# Designing a minibinder against a Rhodothermus BadM/Rrf2 regulator

The target is a BadM/Rrf2 family transcriptional regulator from Rhodothermus.

Target sequence: MISLSGRQALAAMQVLAQQNHGRFVPVRRLSRMIGASPHTLARIMLRLTAAGLTDALRGPGGGVRLARPAHEITLFEILQEIDGPEVLNRCILGLGVCNEARPCPLHAIWFPCRQQLRQMLAETTLADLIHPSNNPNQPEVPCA

Starting binder: SRERRVEIAMEIMDIAAKIMGPDFTDEDGDDVFLFLTYLESEKDLEKLLRIFAEGGLSKAEARFVMKNGESIVRNN

Predicted complex (target, then binder):
Amino acid sequence: MISLSGRQALAAMQVLAQQNHGRFVPVRRLSRMIGASPHTLARIMLRLTAAGLTDALRGPGGGVRLARPAHEITLFEILQEIDGPEVLNRCILGLGVCNEARPCPLHAIWFPCRQQLRQMLAETTLADLIHPSNNPNQPEVPCA
Amino acid sequence: SRERRVEIAMEIMDIAAKIMGPDFTDEDGDDVFLFLTYLESEKDLEKLLRIFAEGGLSKAEARFVMKNGESIVRNN
């Protein structure tokens, strides 16, 4: 399951991917553009910057920017930094990490859908989000 | 370590936001993020954590520390 913070991180990174090459965006501007509270976005950007997904620059003209080209950053790696290494390993019922050793009650139904979703997220880059008509090769994941 | 610095920075931000409550502005978020990102010393971050956690800060004091935290810990 993708958290609210995970969705907000993806939204913020999409905005950064749309900026001119090398331009920094103030965190306060990102907060307003995605509709997140200042505190929530500041926490997200701390994690992303510490993970090397964004650069931070102090002073006039500063803020955050992508640290790597948008075509090199997958949605899955963003979500892993925010939701942890077990993102999309959790039980759909919220009972913890779901795996072959400790299957949740819905494991037989949920596992195939989750694997398809994980694969789609691992194959989708930020570049795919901002130019989907240019390179829309990712299949739609059927699970909701 | 990097993980430890992130943990301390997150805790500082959470305490600051709790003190400010609905008065936490976009500018506060910008100020707190930038100075916490630029404090690379775990020792300096621990000093700030102690100030926020133990200082009994008013909203005005918390905002001052958010704007001036780098100066406060580096100059003692």
């Amino acid at each position: 399951m993708i958290s609210l913070s995970g969705r907000q991180a993806l939204a913020a990174m999409q905005v950064l991917a749309q900026q001119n090459h090398g331009r920094f965006v103030p965190v306060r501007r990102l907060s307003r553009m995605i509709g997140a509270s200042p505190h929530t976005l500041a926490r997200i950007m701390l994690r992303l910057t510490a993970a090397g997904l964004t650069d931070a620059l102090r002073g006039p003209g500063g803020g955050v920017r992508l640290a790597r080209p948008a075509h090199e950053i997958t949605l899955f790696e963003i979500l892993q930094e925010i939701d942890g290494p077990e993102v999309l390993n959790r039980c759909i019922l919220g009972l913890g990490v779901c795996n072959e050793a400790r299957p949740c009650p819905l494991h037989a139904i949920w596992f195939p859908c989750r694997q398809q979703l994980r694969q789609m997220l691992a194959e989708t880059t930020l570049a795919d989000l901002i130019h989907p008509s240019n390179n829309p090769n990712q299949p739609e994941v059927p699970c909701a | 370590s990097r993980e430890r610095r992130v943990e301390i920075a997150m805790e500082i931000m959470d305490i600051a936001a709790k003190i400010m409550g609905p008065d936490f502005t976009d500018e506060d978020g910008d100020d707190v993020f930038l100075f916490l990102t630029y404090l690379e010393s775990e020792k300096d971050l621990e000093k700030l954590l102690r100030i926020f956690a133990e200082g009994g800060l008013s909203k005005a004091e918390a905002r001052f520390v958010m704007k001036n935290g780098e100066s406060i810990v580096r100059n003692n």

Every structure and binding outcome here is a computed prediction, not a laboratory measurement.

1. Q: What does M10L, in the binder's first helix, do to the starting design?

A: Predicted affinity increases sharply, and the edit is kept. M10 lies against target R43 and R47; L10 holds both and also reaches L46. Binder R2 and Y38 lose their packing against target A50 and L57, respectively. A branched aliphatic side chain probably fits this stretch of target helix better than flexible methionine.

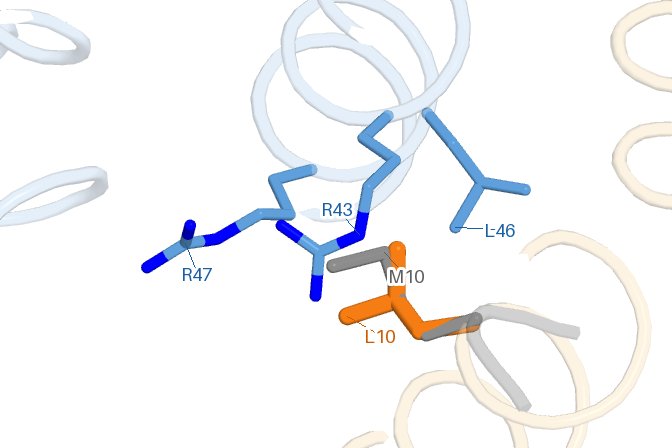
M10L beside target R43, L46 and R47, with the old side chain gray, the new one orange and target residues blue. In every panel, a dashed line is a polar contact in that particular model; the text goes by what most predictions agree on, which may be fewer bonds.

2. Q: How does F35W, in the second helix, fare?

A: It scores far below the best design so far and is dropped. F35 only grazes target R58, and with tryptophan the binder cannot be placed reliably. The larger ring may not fit, but there are no contacts to confirm this.

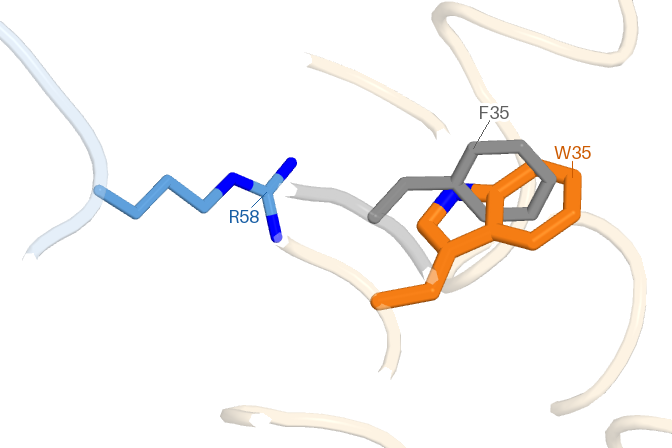
F35W beside target R58.

3. Q: What happens with R2L, near the binder's N-terminus?

A: Predicted affinity decreases steeply, so R2 stays. Arginine donates a hydrogen bond to the backbone of target A50, which a leucine side chain cannot do. That loss may be responsible, though the variant yields no trustworthy complex to inspect.

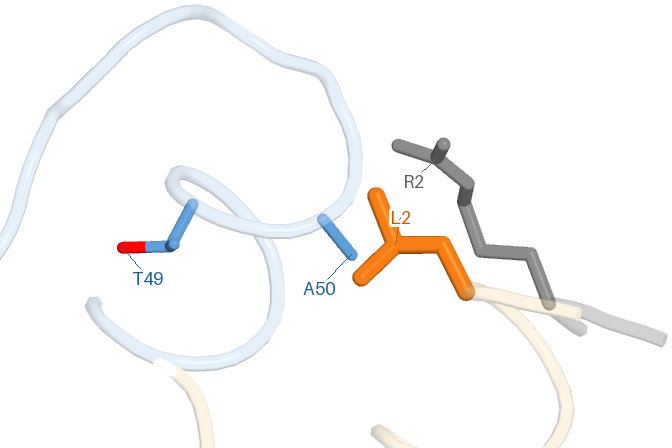
R2L with target T49 and A50.

4. Q: Where does Y38D, in the second helix, rank?

A: It underperforms heavily in silico and is set aside. Y38 rests against target R58 and hydrogen-bonds to the backbone of A56 and R58. D38 keeps the packing but trades those bonds for a salt bridge to R58. Perhaps the cost of partly burying a charge near the target's backbone outweighs the new pairing.

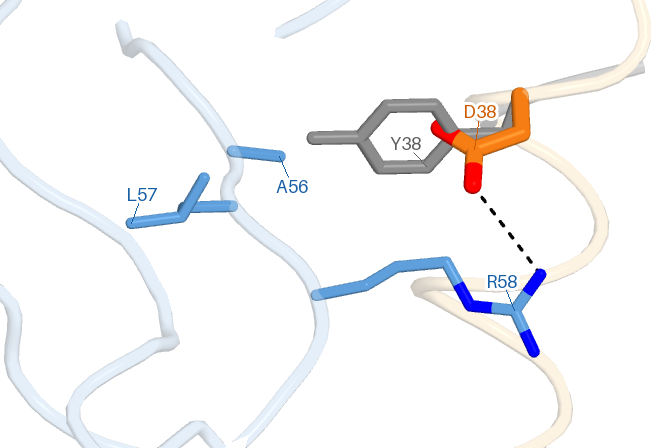
Y38D near target A56, L57 and R58.

5. Q: And E70V, in the fourth helix?

A: This variant scores far below the best design so far, and E70 remains. Glutamate forms a salt bridge with target R58, which the short, neutral valine hardly reaches. New contacts from binder F33 to target A42 and binder L34 to R58 apparently cannot replace the charge pair.

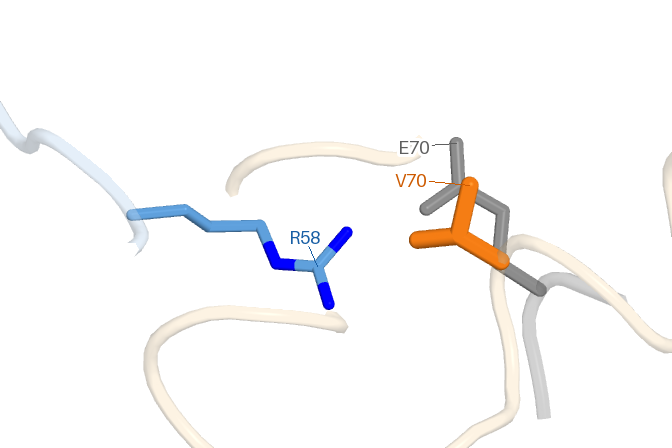
E70V alongside target R58.

6. Q: What does an aromatic ring do in L10Y?

A: Predicted affinity decreases greatly, so leucine stays. Tyrosine hydrogen-bonds to target R43 and R47 but gives up leucine's packing against L46 and R47. Nearby, binder M13 loses target H39 and L46, and binder D14 loses its hydrogen bond to H39. Although binder R2 gains contacts, the bulky ring seems to unseat the middle of the first helix.

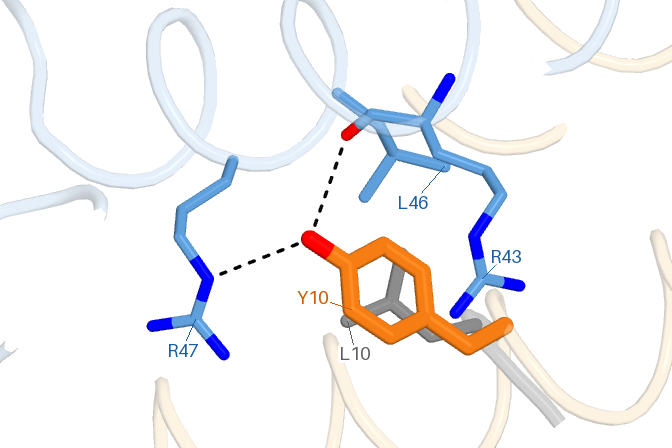
L10Y with target R43, L46 and R47.

7. Q: How does the smaller side chain of F35V compare?

A: It outperforms the best design so far in silico and is carried forward. Valine, like phenylalanine, only brushes target R58, but neighboring binder L34 now settles against that arginine. Less bulk here may let the helix sit more snugly, which would also fit the tryptophan result.

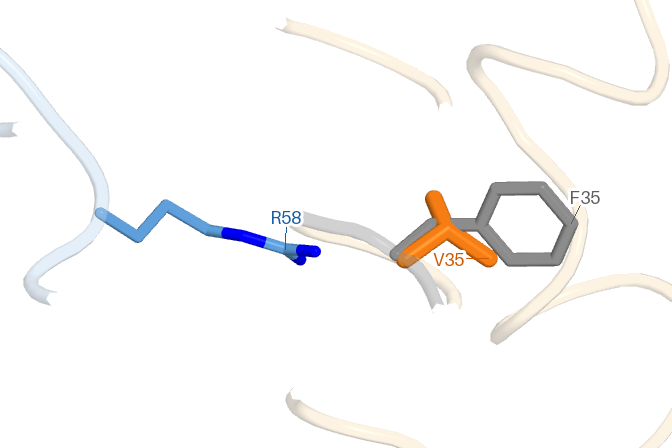
F35V next to target R58.

8. Q: What follows from M13L, in the first helix?

A: Predicted affinity increases, and this edit joins M10L and F35V. Leucine retains methionine's contacts with target H39, A42 and R43 and adds L46, which binder A9 stops touching. Its compact, branched shape plausibly fills this patch with less flexibility to give up.

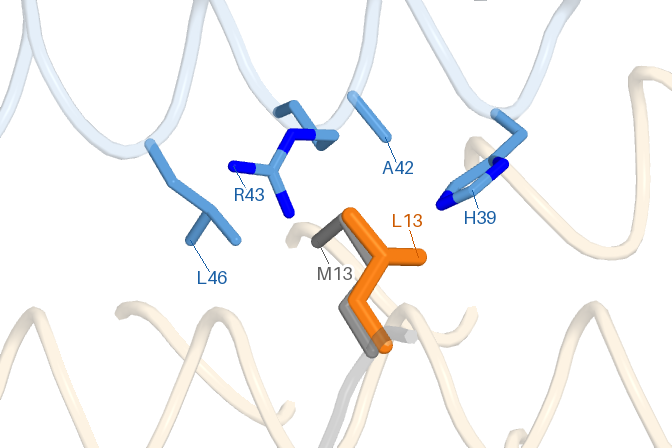
M13L among target H39, A42, R43 and L46.

9. Q: What is the effect of G29V, in the second helix?

A: Predicted affinity is essentially unchanged, and G29 stays. Glycine scarcely meets target A42, whereas valine leans on target P38. Some contacts appear elsewhere, but binder F24 loses target P38 and H39, and binder A17 also loses H39. The gains and losses may cancel.

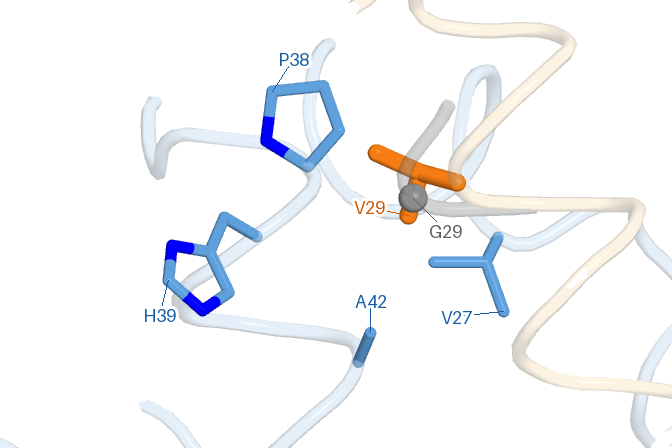
G29V with target V27, P38, H39 and A42.

10. Q: What comes of adding a charge to the fourth helix with S71E?

A: The variant scores about level with the best design so far and is not adopted. Neither serine nor glutamate touches the target consistently, so the charge presumably finds no partner.

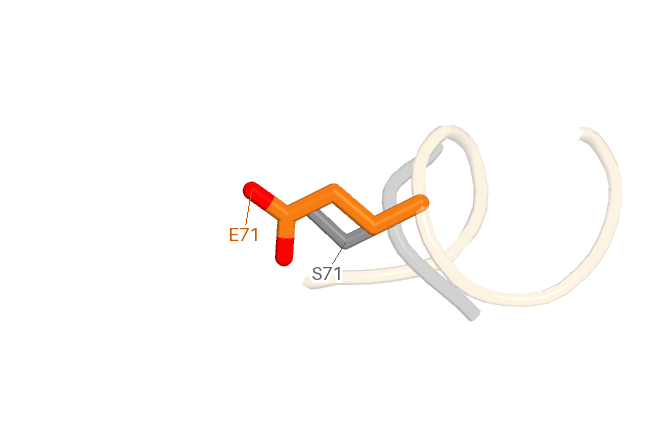
S71E, with no target residue near enough to draw.

11. Q: How does the design respond to F33M, in the second helix?

A: Predicted affinity decreases, so F33 is retained. The ring spans target V27, M45, L46, A56 and V64. Methionine keeps M45 and L46 and picks up A42, but loses the others. A slender chain seems to cover this broad hydrophobic patch less well.

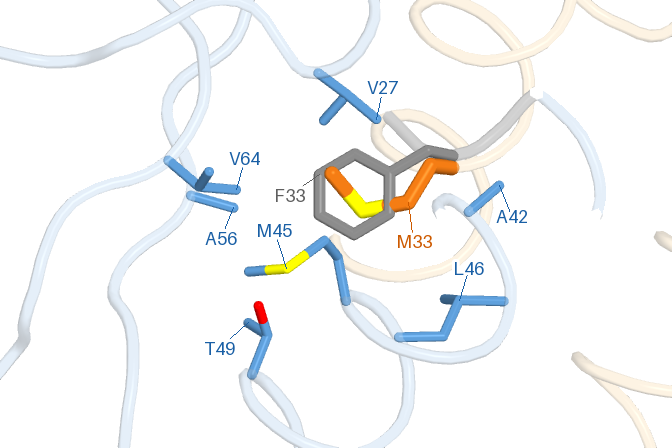
F33M amid target V27, A42, M45, L46, A56 and V64.

12. Q: What about moving the side chain's branch point with L10I?

A: The two perform about equally in silico, and L10 stays. Isoleucine holds target R43 and R47 but loses L46, while binder V6 gains target R47 and A50. Branched aliphatic character therefore seems more important here than the L46 contact itself.

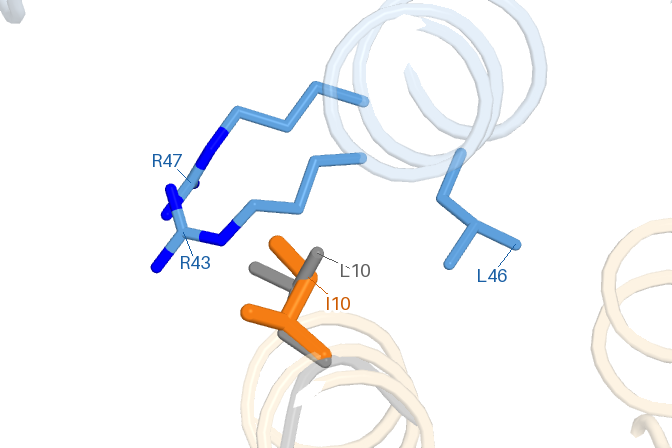
L10I beside target R43, L46 and R47.

13. Q: Where does T37Y, in the second helix, land?

A: Predicted affinity holds about steady, and the edit is left out. Threonine skims target L46, T49 and A56, while tyrosine lies firmly against T49 and A56. The contacts do not explain why the added packing brings no gain.

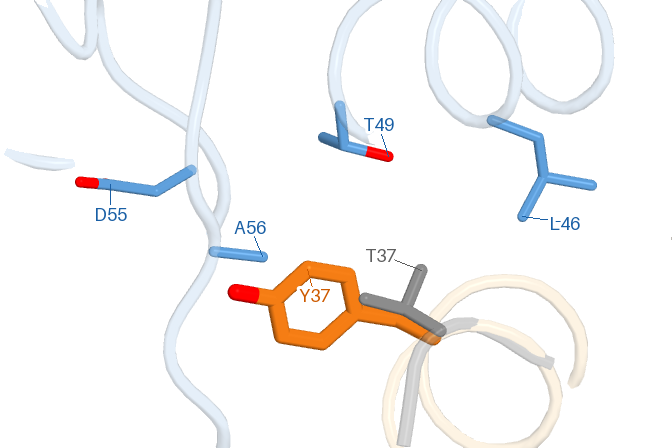
T37Y near target L46, T49, D55 and A56.

14. Q: What does F33V do?

A: It scores far below the best design so far and is discarded. Valine touches only target A42 and L46, losing the ring's reach to V27, M45, A56 and V64. The order of phenylalanine, then methionine, then valine suggests that filling this patch takes size.

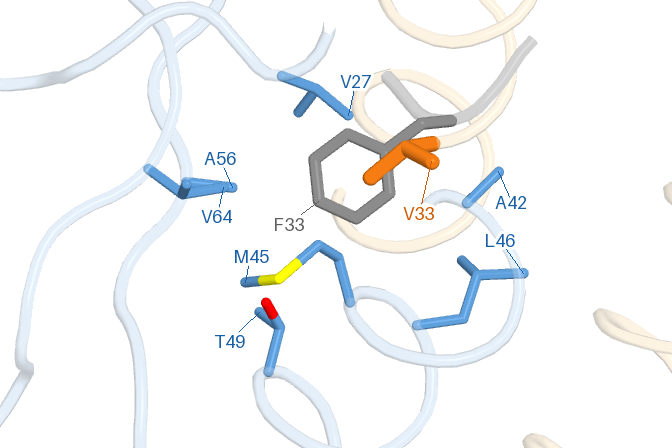
F33V amid target V27, A42, M45, L46, A56 and V64.

15. Q: How does D26E, a longer acid in the second helix, perform?

A: It roughly ties in silico, so D26 remains. Both acids lie against target R28 and form a salt bridge with R32; glutamate adds packing with target R32 and P38. The shared charge probably matters more than length.

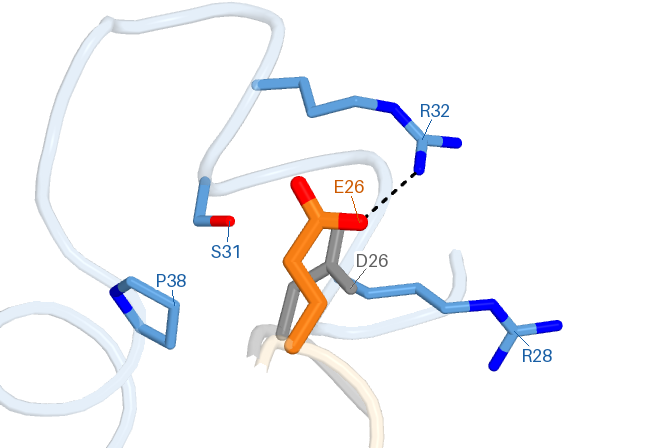
D26E with target R28, S31, R32 and P38.

16. Q: What happens when Y38A removes the ring?

A: Predicted affinity barely moves, and Y38 is kept. Alanine still touches target R58 but lacks tyrosine's hydrogen bond to its backbone, while binder T37 gains target A56. The ring appears dispensable, suggesting that Y38D suffers from the aspartate itself, although that edit is made on an earlier design.

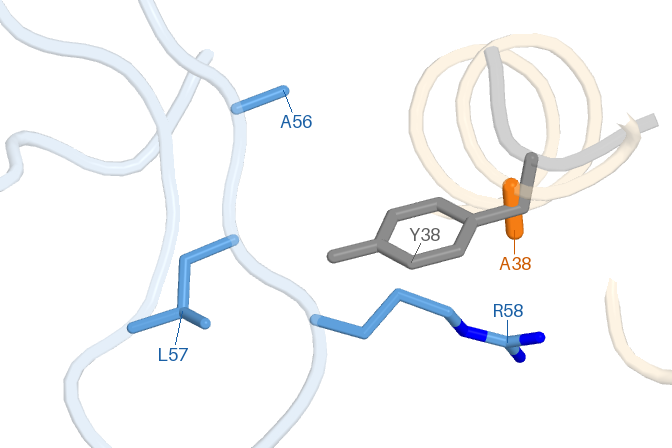
Y38A near target A56, L57 and R58.

The best design overall is variant 8, which carries M10L, M13L and F35V. It scores far above the start, and its interface is predicted with confidence.

Final binder: SRERRVEIALEILDIAAKIMGPDFTDEDGDDVFLVLTYLESEKDLEKLLRIFAEGGLSKAEARFVMKNGESIVRNN

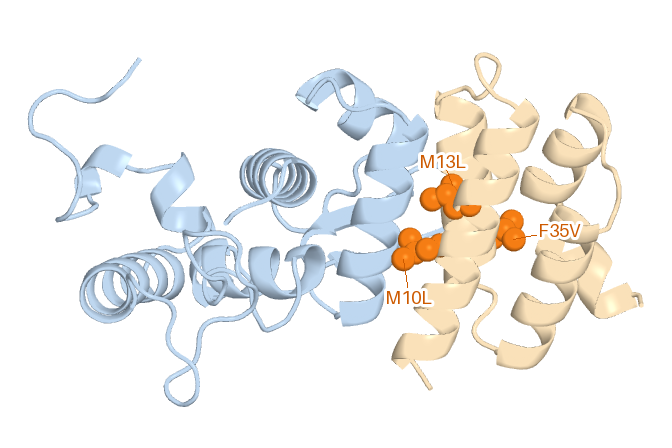
The final complex, with the target pale blue, the binder pale orange and the side chains changed by M10L, M13L and F35V as orange spheres.

What does this target want from a binder? The predictions favor a hydrophobic center, with branched aliphatic side chains against the target helix that carries H39 through R47: leucine or isoleucine at binder position 10, and leucine at 13. They favor phenylalanine at 33 to cover target V27, M45, L46, A56 and V64, and valine over an aromatic ring at 35.

Around that center, they favor binder R2 bonding to the backbone of target A50, and binder E70 pairing with target R58. Binder D14, D26 and D30 pair with target R43, R32 and R28, respectively, in the model, although no variant tests removing those charges.

The predictions argue against tyrosine at binder position 10, tryptophan at 35, smaller residues at 33, aspartate at 38, and hydrophobic replacements for R2 or E70. Extra packing at 26, 29 or 37 is tolerated but brings no predicted gain.